Target, a bacterial CoA-binding domain-containing protein (possibly one domain of it): METVAVVGASPLKDRYSNKAINMLNEYGHTPVPIAFKHKTIEGETVYQGLSDIPHPIDTVTMYVGVPRQEKIIKDILALKPKRVIFNPNTENPAVYDRLRSAGIQVQEACTLVLLKTNQY

Starting binder, a nanobody (VHH): QVKLEESGGGLVQAGGSLRLSCAASGRTSGINTMGWFRQTPGKERELVAAIVLKIGRTHYADSVKGRFTISRDNAKSTVYLQMNSLKPEDTAVYYCAARFRGSYLDYWGPGTQVTVSS

Co-folded model of the target and the binder:
Amino acid sequence: METVAVVGASPLKDRYSNKAINMLNEYGHTPVPIAFKHKTIEGETVYQGLSDIPHPIDTVTMYVGVPRQEKIIKDILALKPKRVIFNPNTENPAVYDRLRSAGIQVQEACTLVLLKTNQY
Amino acid sequence: QVKLEESGGGLVQAGGSLRLSCAASGRTSGINTMGWFRQTPGKERELVAAIVLKIGRTHYADSVKGRFTISRDNAKSTVYLQMNSLKPEDTAVYYCAARFRGSYLDYWGPGTQVTVSS
């Protein structure tokens, strides 16, 4: 039972980040959507940035591509979650050593597949 | 606003069984997950088992897989932990927990002692 930040959250139901919010709830976790727009997504309170979350986060799941990640990585280092999951098309090997040196587990995987296969 | 009450704890010989119950009362609408944690003195609480109330999906700590079973009765807002093949290392205070959808905090019961003698 984790609290999970979903970076790149979307209200559009065909997006993997939207499906992840719903599936995290179905698997007993608490999704925390991060998006610039919107007040709620799938009934969850949305924060504009990781630095705006008023509580600890266990896992960050990344749904934004590398060009948008620079500030997000800095915020992750300050947040110090247990793990960051880089979903397909979000992989950024250049930052993995920085994350790991800060004690953060790095995983390249599809979050939906991890949940469905009990590998989460 | 939600109240969790555990029952079924006690003293049991190694190899024996116990069944814990946790009844939720008050505002129970919106609870997504209920589960059991345990704690020994000087250690942090550890997850034992959890169940997602709507769909019945379960999770177990590796140390209890195959011996413990979590189940639910949604009509009674109650979850159960059947503990079989108990070992002295299962001795702990067992806490019921509930998490509402969208919440980062758990609600906790007062705990029930389980003591497994060798």

Numbering is sequential along each chain. The site on the target comprises a helical stretch around Asn25, Glu26 and Tyr27, strand residues including Thr3 and Thr30, and loops carrying Met1, Glu42 to Thr45, and His55. The nanobody initially meets the helix with Asn32 of CDR1 and Val52, Ile55 and Arg57 of CDR2, while CDR3 extends across the strands and loops. All structures and effects on binding are computed, not measured.

The Ala50Leu variant is predicted to bind more strongly than the starting nanobody and is carried forward. In CDR2, Ala50 only grazes target Met1, whereas leucine packs against it, a plausible hydrophobic gain. Binder Phe37 also reaches Met1, and binder Arg101 gains a hydrogen bond to the backbone of target Glu42.

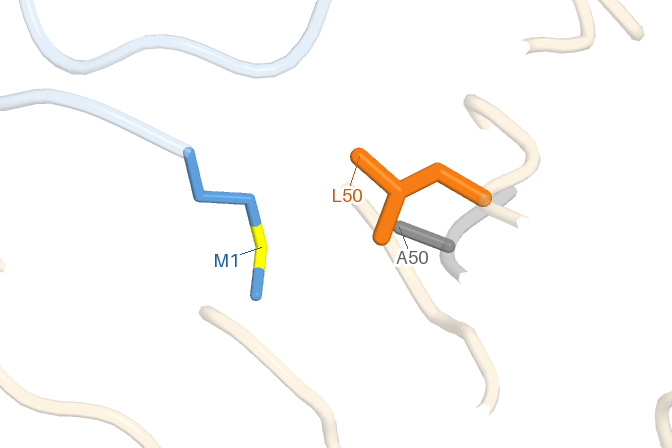
Ala50Leu beside target Met1, with the old side chain in gray, the new one in orange and target residues in blue. The close-ups each come from a single predicted structure, whose polar contacts are dashed; the discussion ignores those that don't recur across predictions.

With Ile55Glu/Gly102His/Ser103Ile in place, predicted binding is far weaker than for the best design so far, and no reliable pose emerges. Previously, Ile55 in CDR2 packs on target Glu26, while in CDR3 Gly102 skims target Thr30 and Glu44, and the Ser103 backbone hydrogen-bonds to Thr30. Repulsion from Glu26 and crowding at CDR3 are both possible, but cannot be separated.

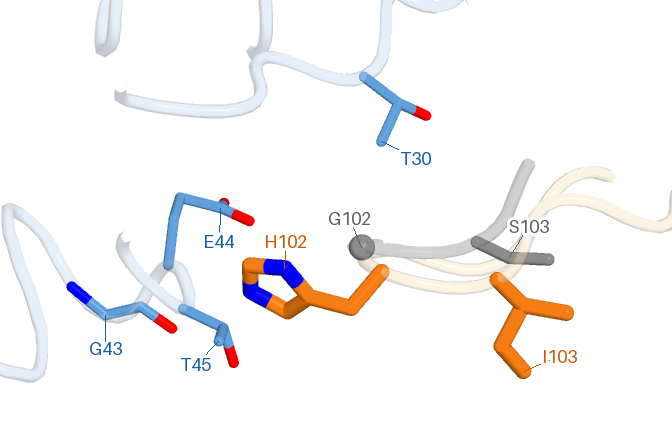
Gly102His and Ser103Ile laid onto the earlier pose, with target Thr30, Gly43, Glu44 and Thr45.

Variant Asp106Leu behaves as an improved binder in the prediction and is kept. In CDR3, Asp106 lies at the edge of target Met1, and leucine has no persistent partner, so the benefit may be indirect. Binder Asn32 now packs on target Asn25, and binder Arg99 hydrogen-bonds to Asn25 and packs on target Thr30. Binder Thr33 and Phe37 leave Met1, and Thr33 also leaves target Gly28.

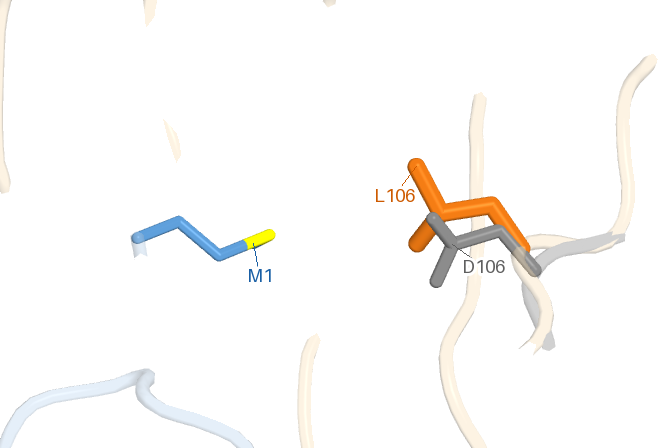
Asp106Leu near target Met1, with the old binder laid onto the new pose.

The Ile55Pro variant is predicted to bind less strongly than the best design so far. Both side chains pack on target Glu26, and binder Arg101 even gains contact with target Gly43 and a salt bridge to Glu44. The contacts do not explain the decline, although proline may constrain CDR2 unfavorably.

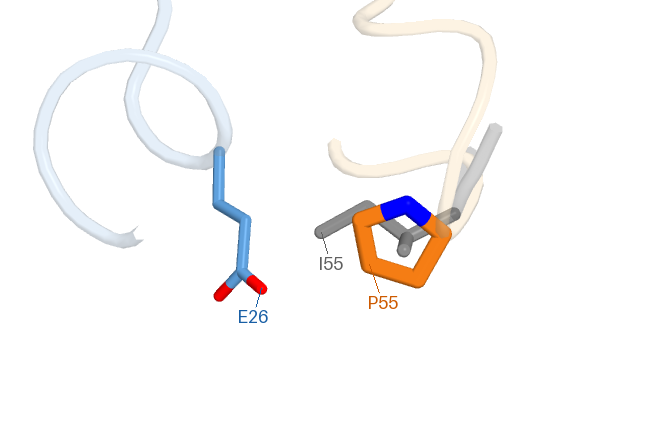
Ile55Pro beside target Glu26.

With Leu106Glu in place, the target is predicted to be engaged far less well. Unlike leucine, glutamate packs on target Met1, as binder Thr33 and Phe37 now do, and binder His59 meets target Tyr27. However, binder Asn32 and Arg99 lose their hold on target Asn25. Together with the aspartate result, this suggests that an acid at position 106 favors contact with Met1 at the expense of Asn25.

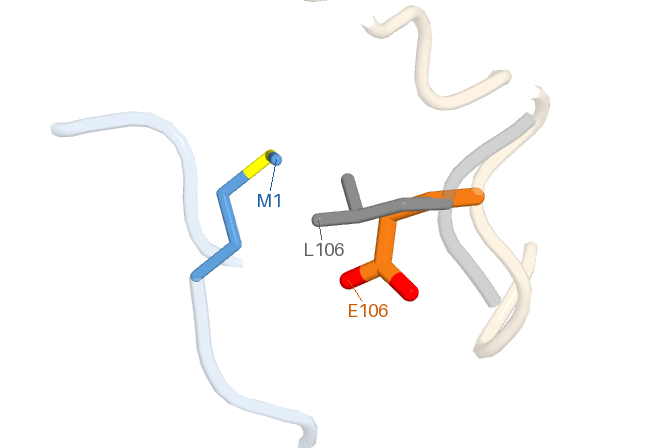
Leu106Glu near target Met1, with the old binder laid onto the new pose.

Variant Phe100Pro is modelled as a greatly improved binder and becomes the best design so far. Neither residue makes lasting contact with the target, but nearby Arg101 gains packing on target Glu44, and Tyr104 on target Pro54. Proline restricts the backbone and may hold CDR3 in a shape suited to the site.

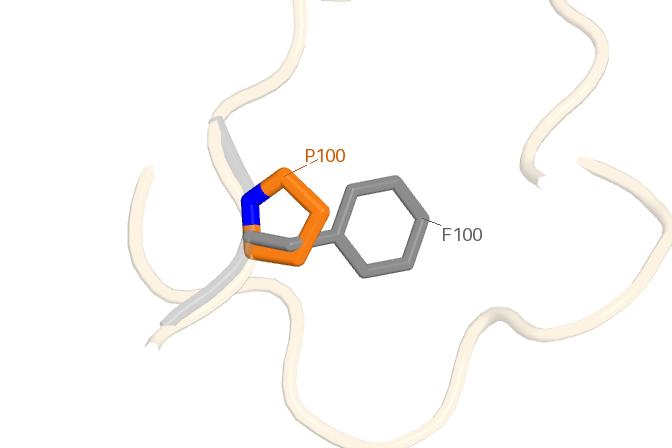
Phe100Pro, with no target residue close enough to be drawn.

The Gly30Ser variant is expected to bind about as strongly as the best design so far and is not retained. Neither residue at this CDR1 position touches the target consistently, which fits the lack of effect.

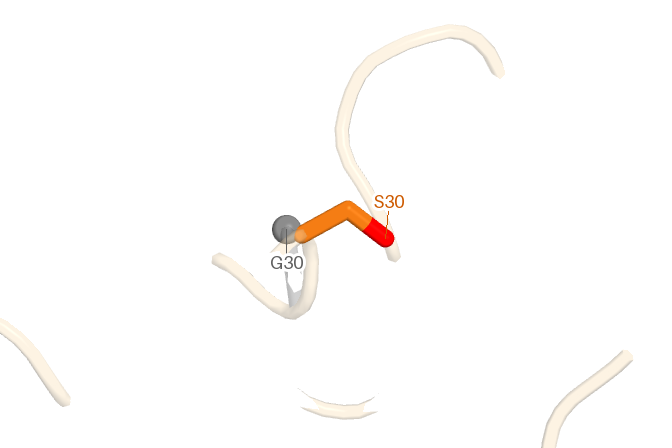
Gly30Ser, with no target residue within drawing range.

With Leu50Ala/Ile55Val/Leu105Pro in place, predicted engagement improves, and all three substitutions are carried forward. The smaller Ala50 and Val55 still pack on target Met1 and Glu26, respectively, while position 105 in CDR3 has no stable contact before or after. Binder Tyr104 trades target Pro54 for Thr3. The added proline may stiffen CDR3, but no single substitution can be credited.

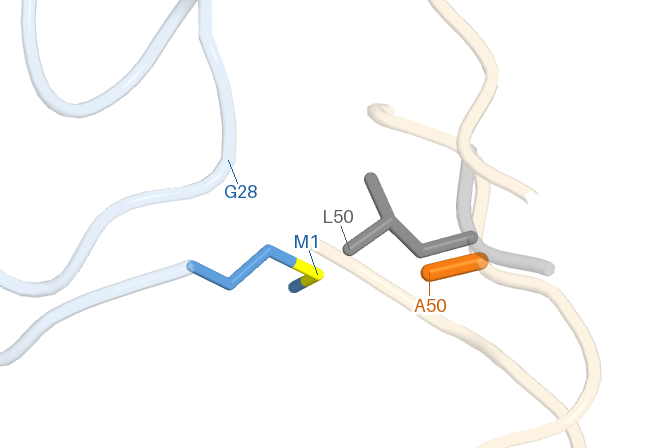
Leu50Ala with target Met1 and Gly28.

Variant Arg101Tyr behaves as a severely compromised binder in the model. In CDR3, arginine packs on target Asn25, Gly43 and Glu44 and hydrogen-bonds to the Glu42 backbone. Tyrosine keeps only the Asn25 contact, and binder Asn32 loses its grip on that residue. A long, flexible, positive side chain appears better matched to this acidic loop than a neutral ring.

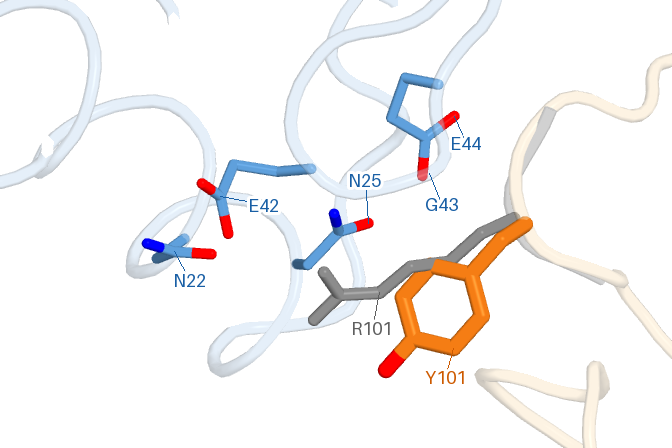
Arg101Tyr with target Asn22, Asn25, Glu42, Gly43 and Glu44.

The Gly102Leu variant is predicted to bind far less strongly, and its pose cannot be assigned with confidence. The Gly102 backbone hydrogen-bonds to the backbone of target Gly43 and also to Glu44 and Thr45. So close an approach likely leaves no room for a bulky side chain, or needs a conformation that glycine adopts most easily.

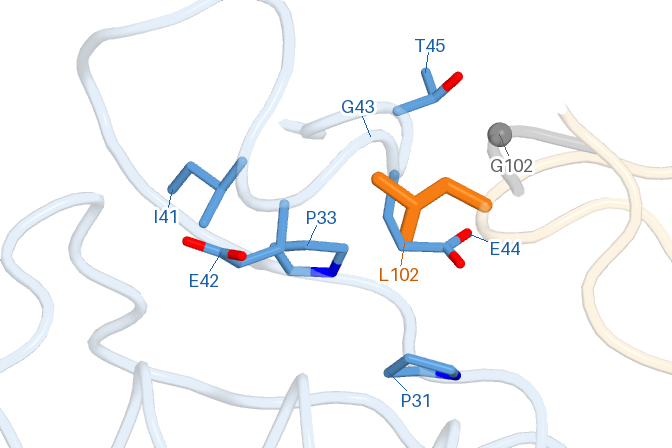
Gly102Leu laid onto the earlier pose, with target Pro31, Pro33 and Ile41 to Thr45.

With Val52Leu in place, computed binding is much poorer and no dependable pose is found. Val52 in CDR2 packs on target Glu26. Leucine is also hydrophobic but is longer and branches farther from the backbone, suggesting that shape matters against the helix.

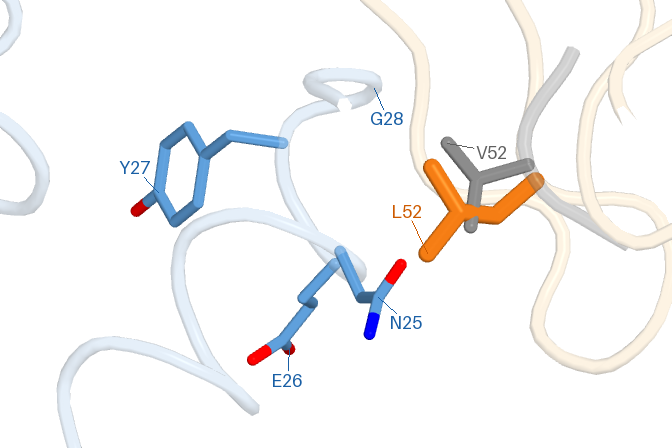
Val52Leu with target Asn25, Glu26, Tyr27 and Gly28.

Variant Tyr104Leu is predicted to be roughly equivalent to the best design so far, which keeps its tyrosine. In CDR3, tyrosine packs on target Thr3 and His55, whereas leucine packs on target Val32, Tyr47, Pro54 and His55. One set of packing contacts apparently substitutes for the other, so neither the ring nor its hydroxyl seems essential.

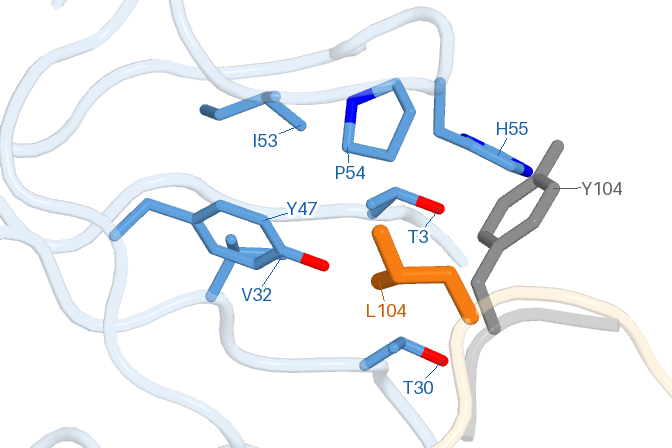
Tyr104Leu with target Thr3, Val32, Tyr47, Pro54 and His55 among the residues drawn.

The Gly30Ser/Arg57Ile/Pro105Leu variant is expected to bind much less strongly, and its pose is uncertain. Arg57 in CDR2 hydrogen-bonds to the backbone of target Glu26 and packs on Tyr27, and isoleucine cannot supply that side-chain bond. Gly30 and Pro105 have no lasting contacts. Since Gly30Ser alone has little effect in an earlier design, suspicion falls on the other two substitutions, which remain unseparated.

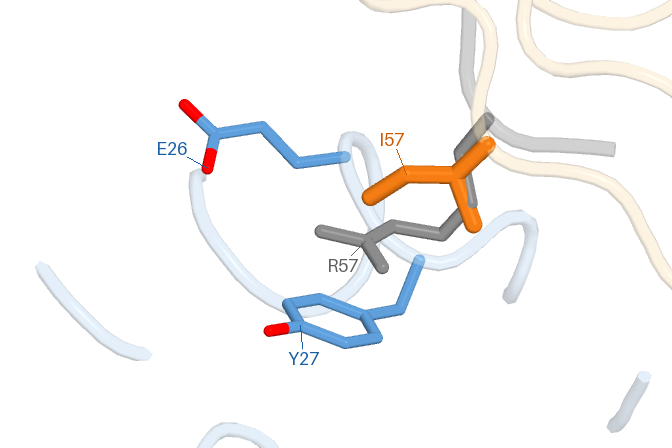
Arg57Ile with target Glu26 and Tyr27.

With Pro100Phe in place, the target is expected to be engaged far worse than by the best design so far. Position 100 again has no regular partner, but binder Arg101 loses its packing on target Gly43. This reversal supports the inference that proline helps by shaping CDR3.

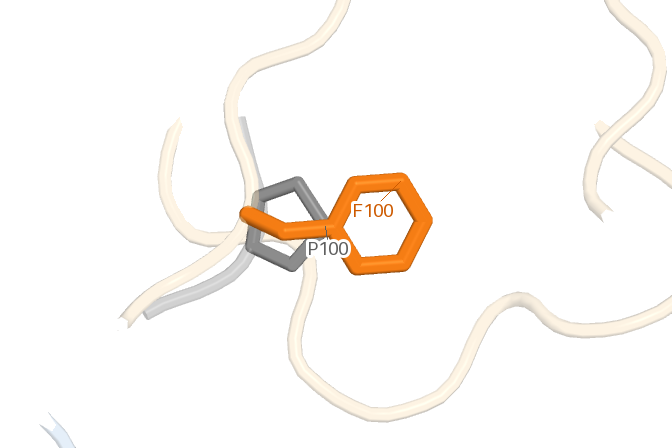
Pro100Phe, with no target residue near enough to be shown.

Variant Arg99Lys/Arg101Asp/Tyr104Phe is modelled as a badly compromised binder without a trustworthy pose. Arg99 hydrogen-bonds to target Asn25 and Thr30, packs on Thr30 and forms a salt bridge with Glu44, a network that lysine may not span. Aspartate at 101 would put negative charge where arginine meets target Glu42 and Glu44. Phenylalanine keeps the ring that packs on target Thr3 and His55. The individual contributions are unresolved.

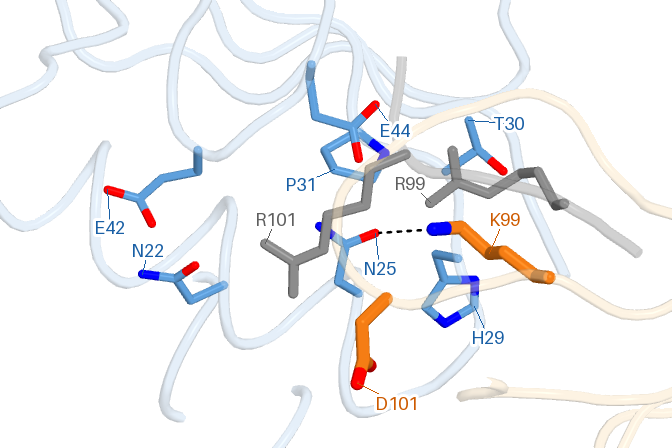
Arg99Lys and Arg101Asp with target Asn25, Thr30, Glu42 and Glu44 among the residues drawn.

The Asn32Tyr/Arg57Tyr/Gly102Asn variant is predicted to bind far more weakly, and no convincing pose is obtained. The replaced residues hydrogen-bond to the backbones of target Asn25, Glu26 and Gly43, respectively. The rings may disrupt the polar fit to the helix, and asparagine may crowd the loop, but any of these could account for the loss.

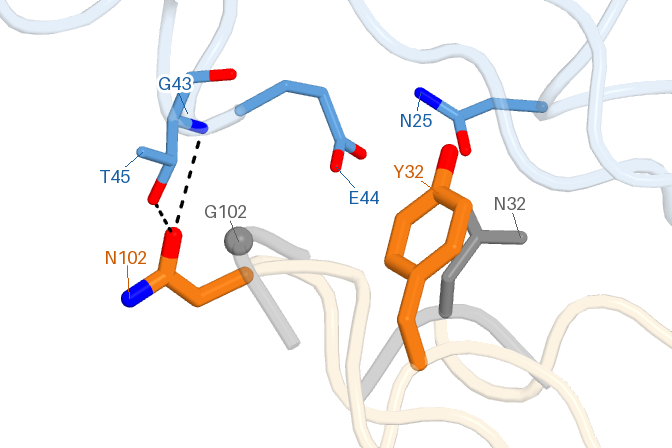
Gly102Asn and Asn32Tyr with target Asn25, Gly43, Glu44 and Thr45.

With Asn32Asp in place, predicted engagement falls sharply and the pose becomes unreliable. Asn32 in CDR1 packs on target Asn25 and hydrogen-bonds to its backbone. Aspartate is similar in size but replaces the amide donor with a negative charge, which would likely be unfavorable facing a backbone carbonyl.

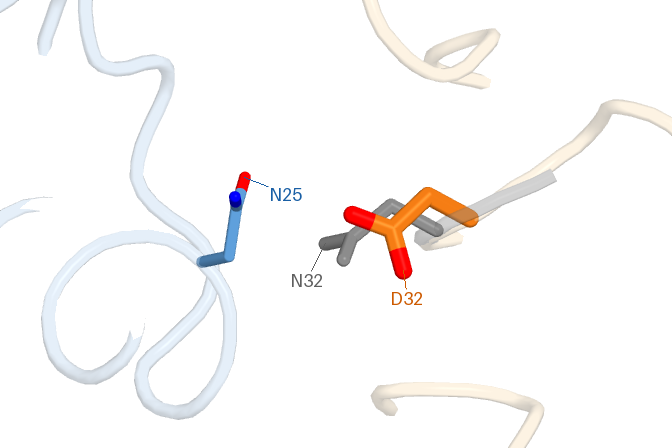
Asn32Asp beside target Asn25.

The best design overall carries Ile55Val/Phe100Pro/Leu105Pro/Asp106Leu, with position 50 restored to alanine. It has a confidently modelled interface and is predicted to bind far more strongly than the starting nanobody.

Final binder: QVKLEESGGGLVQAGGSLRLSCAASGRTSGINTMGWFRQTPGKERELVAAIVLKVGRTHYADSVKGRFTISRDNAKSTVYLQMNSLKPEDTAVYYCAARPRGSYPLYWGPGTQVTVSS

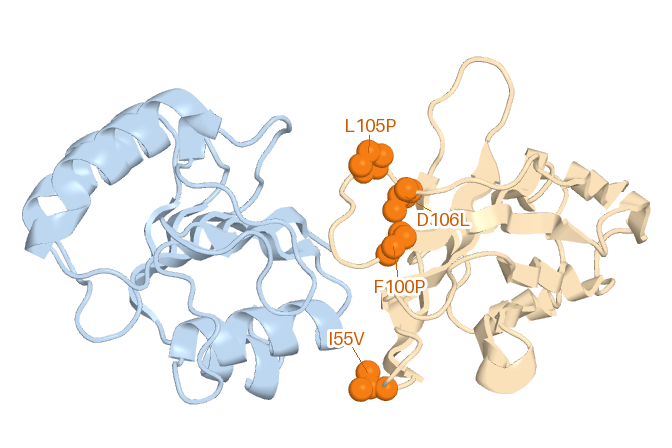
The final complex, with the target in pale blue, the binder in pale orange and side chains that differ from the start as orange spheres.

Against this target, the predictions favor a polar core with a close backbone fit. Binder Asn32 supplies a neutral amide to target Asn25, Arg101 reaches the acidic Glu42 to Glu44 loop, and Gly102 lets CDR3 lie against that loop. Arg57, at target Glu26 and Tyr27, and Arg99, linking target Asn25, Thr30 and Glu44, also appear worth keeping, although neither is changed alone. Around this core, the models favor compact valine at 52, accept isoleucine or valine at 55, and accept tyrosine or leucine at 104 near target His55. Binder Ala50 and His59 cover target Met1. Away from direct contact, proline at 100 and leucine at 106 are favored, with less certain support for proline at 105. The predictions argue against acids at 32 and 106, leucine at 52 or 102, proline at 55, phenylalanine at 100 and tyrosine at 101.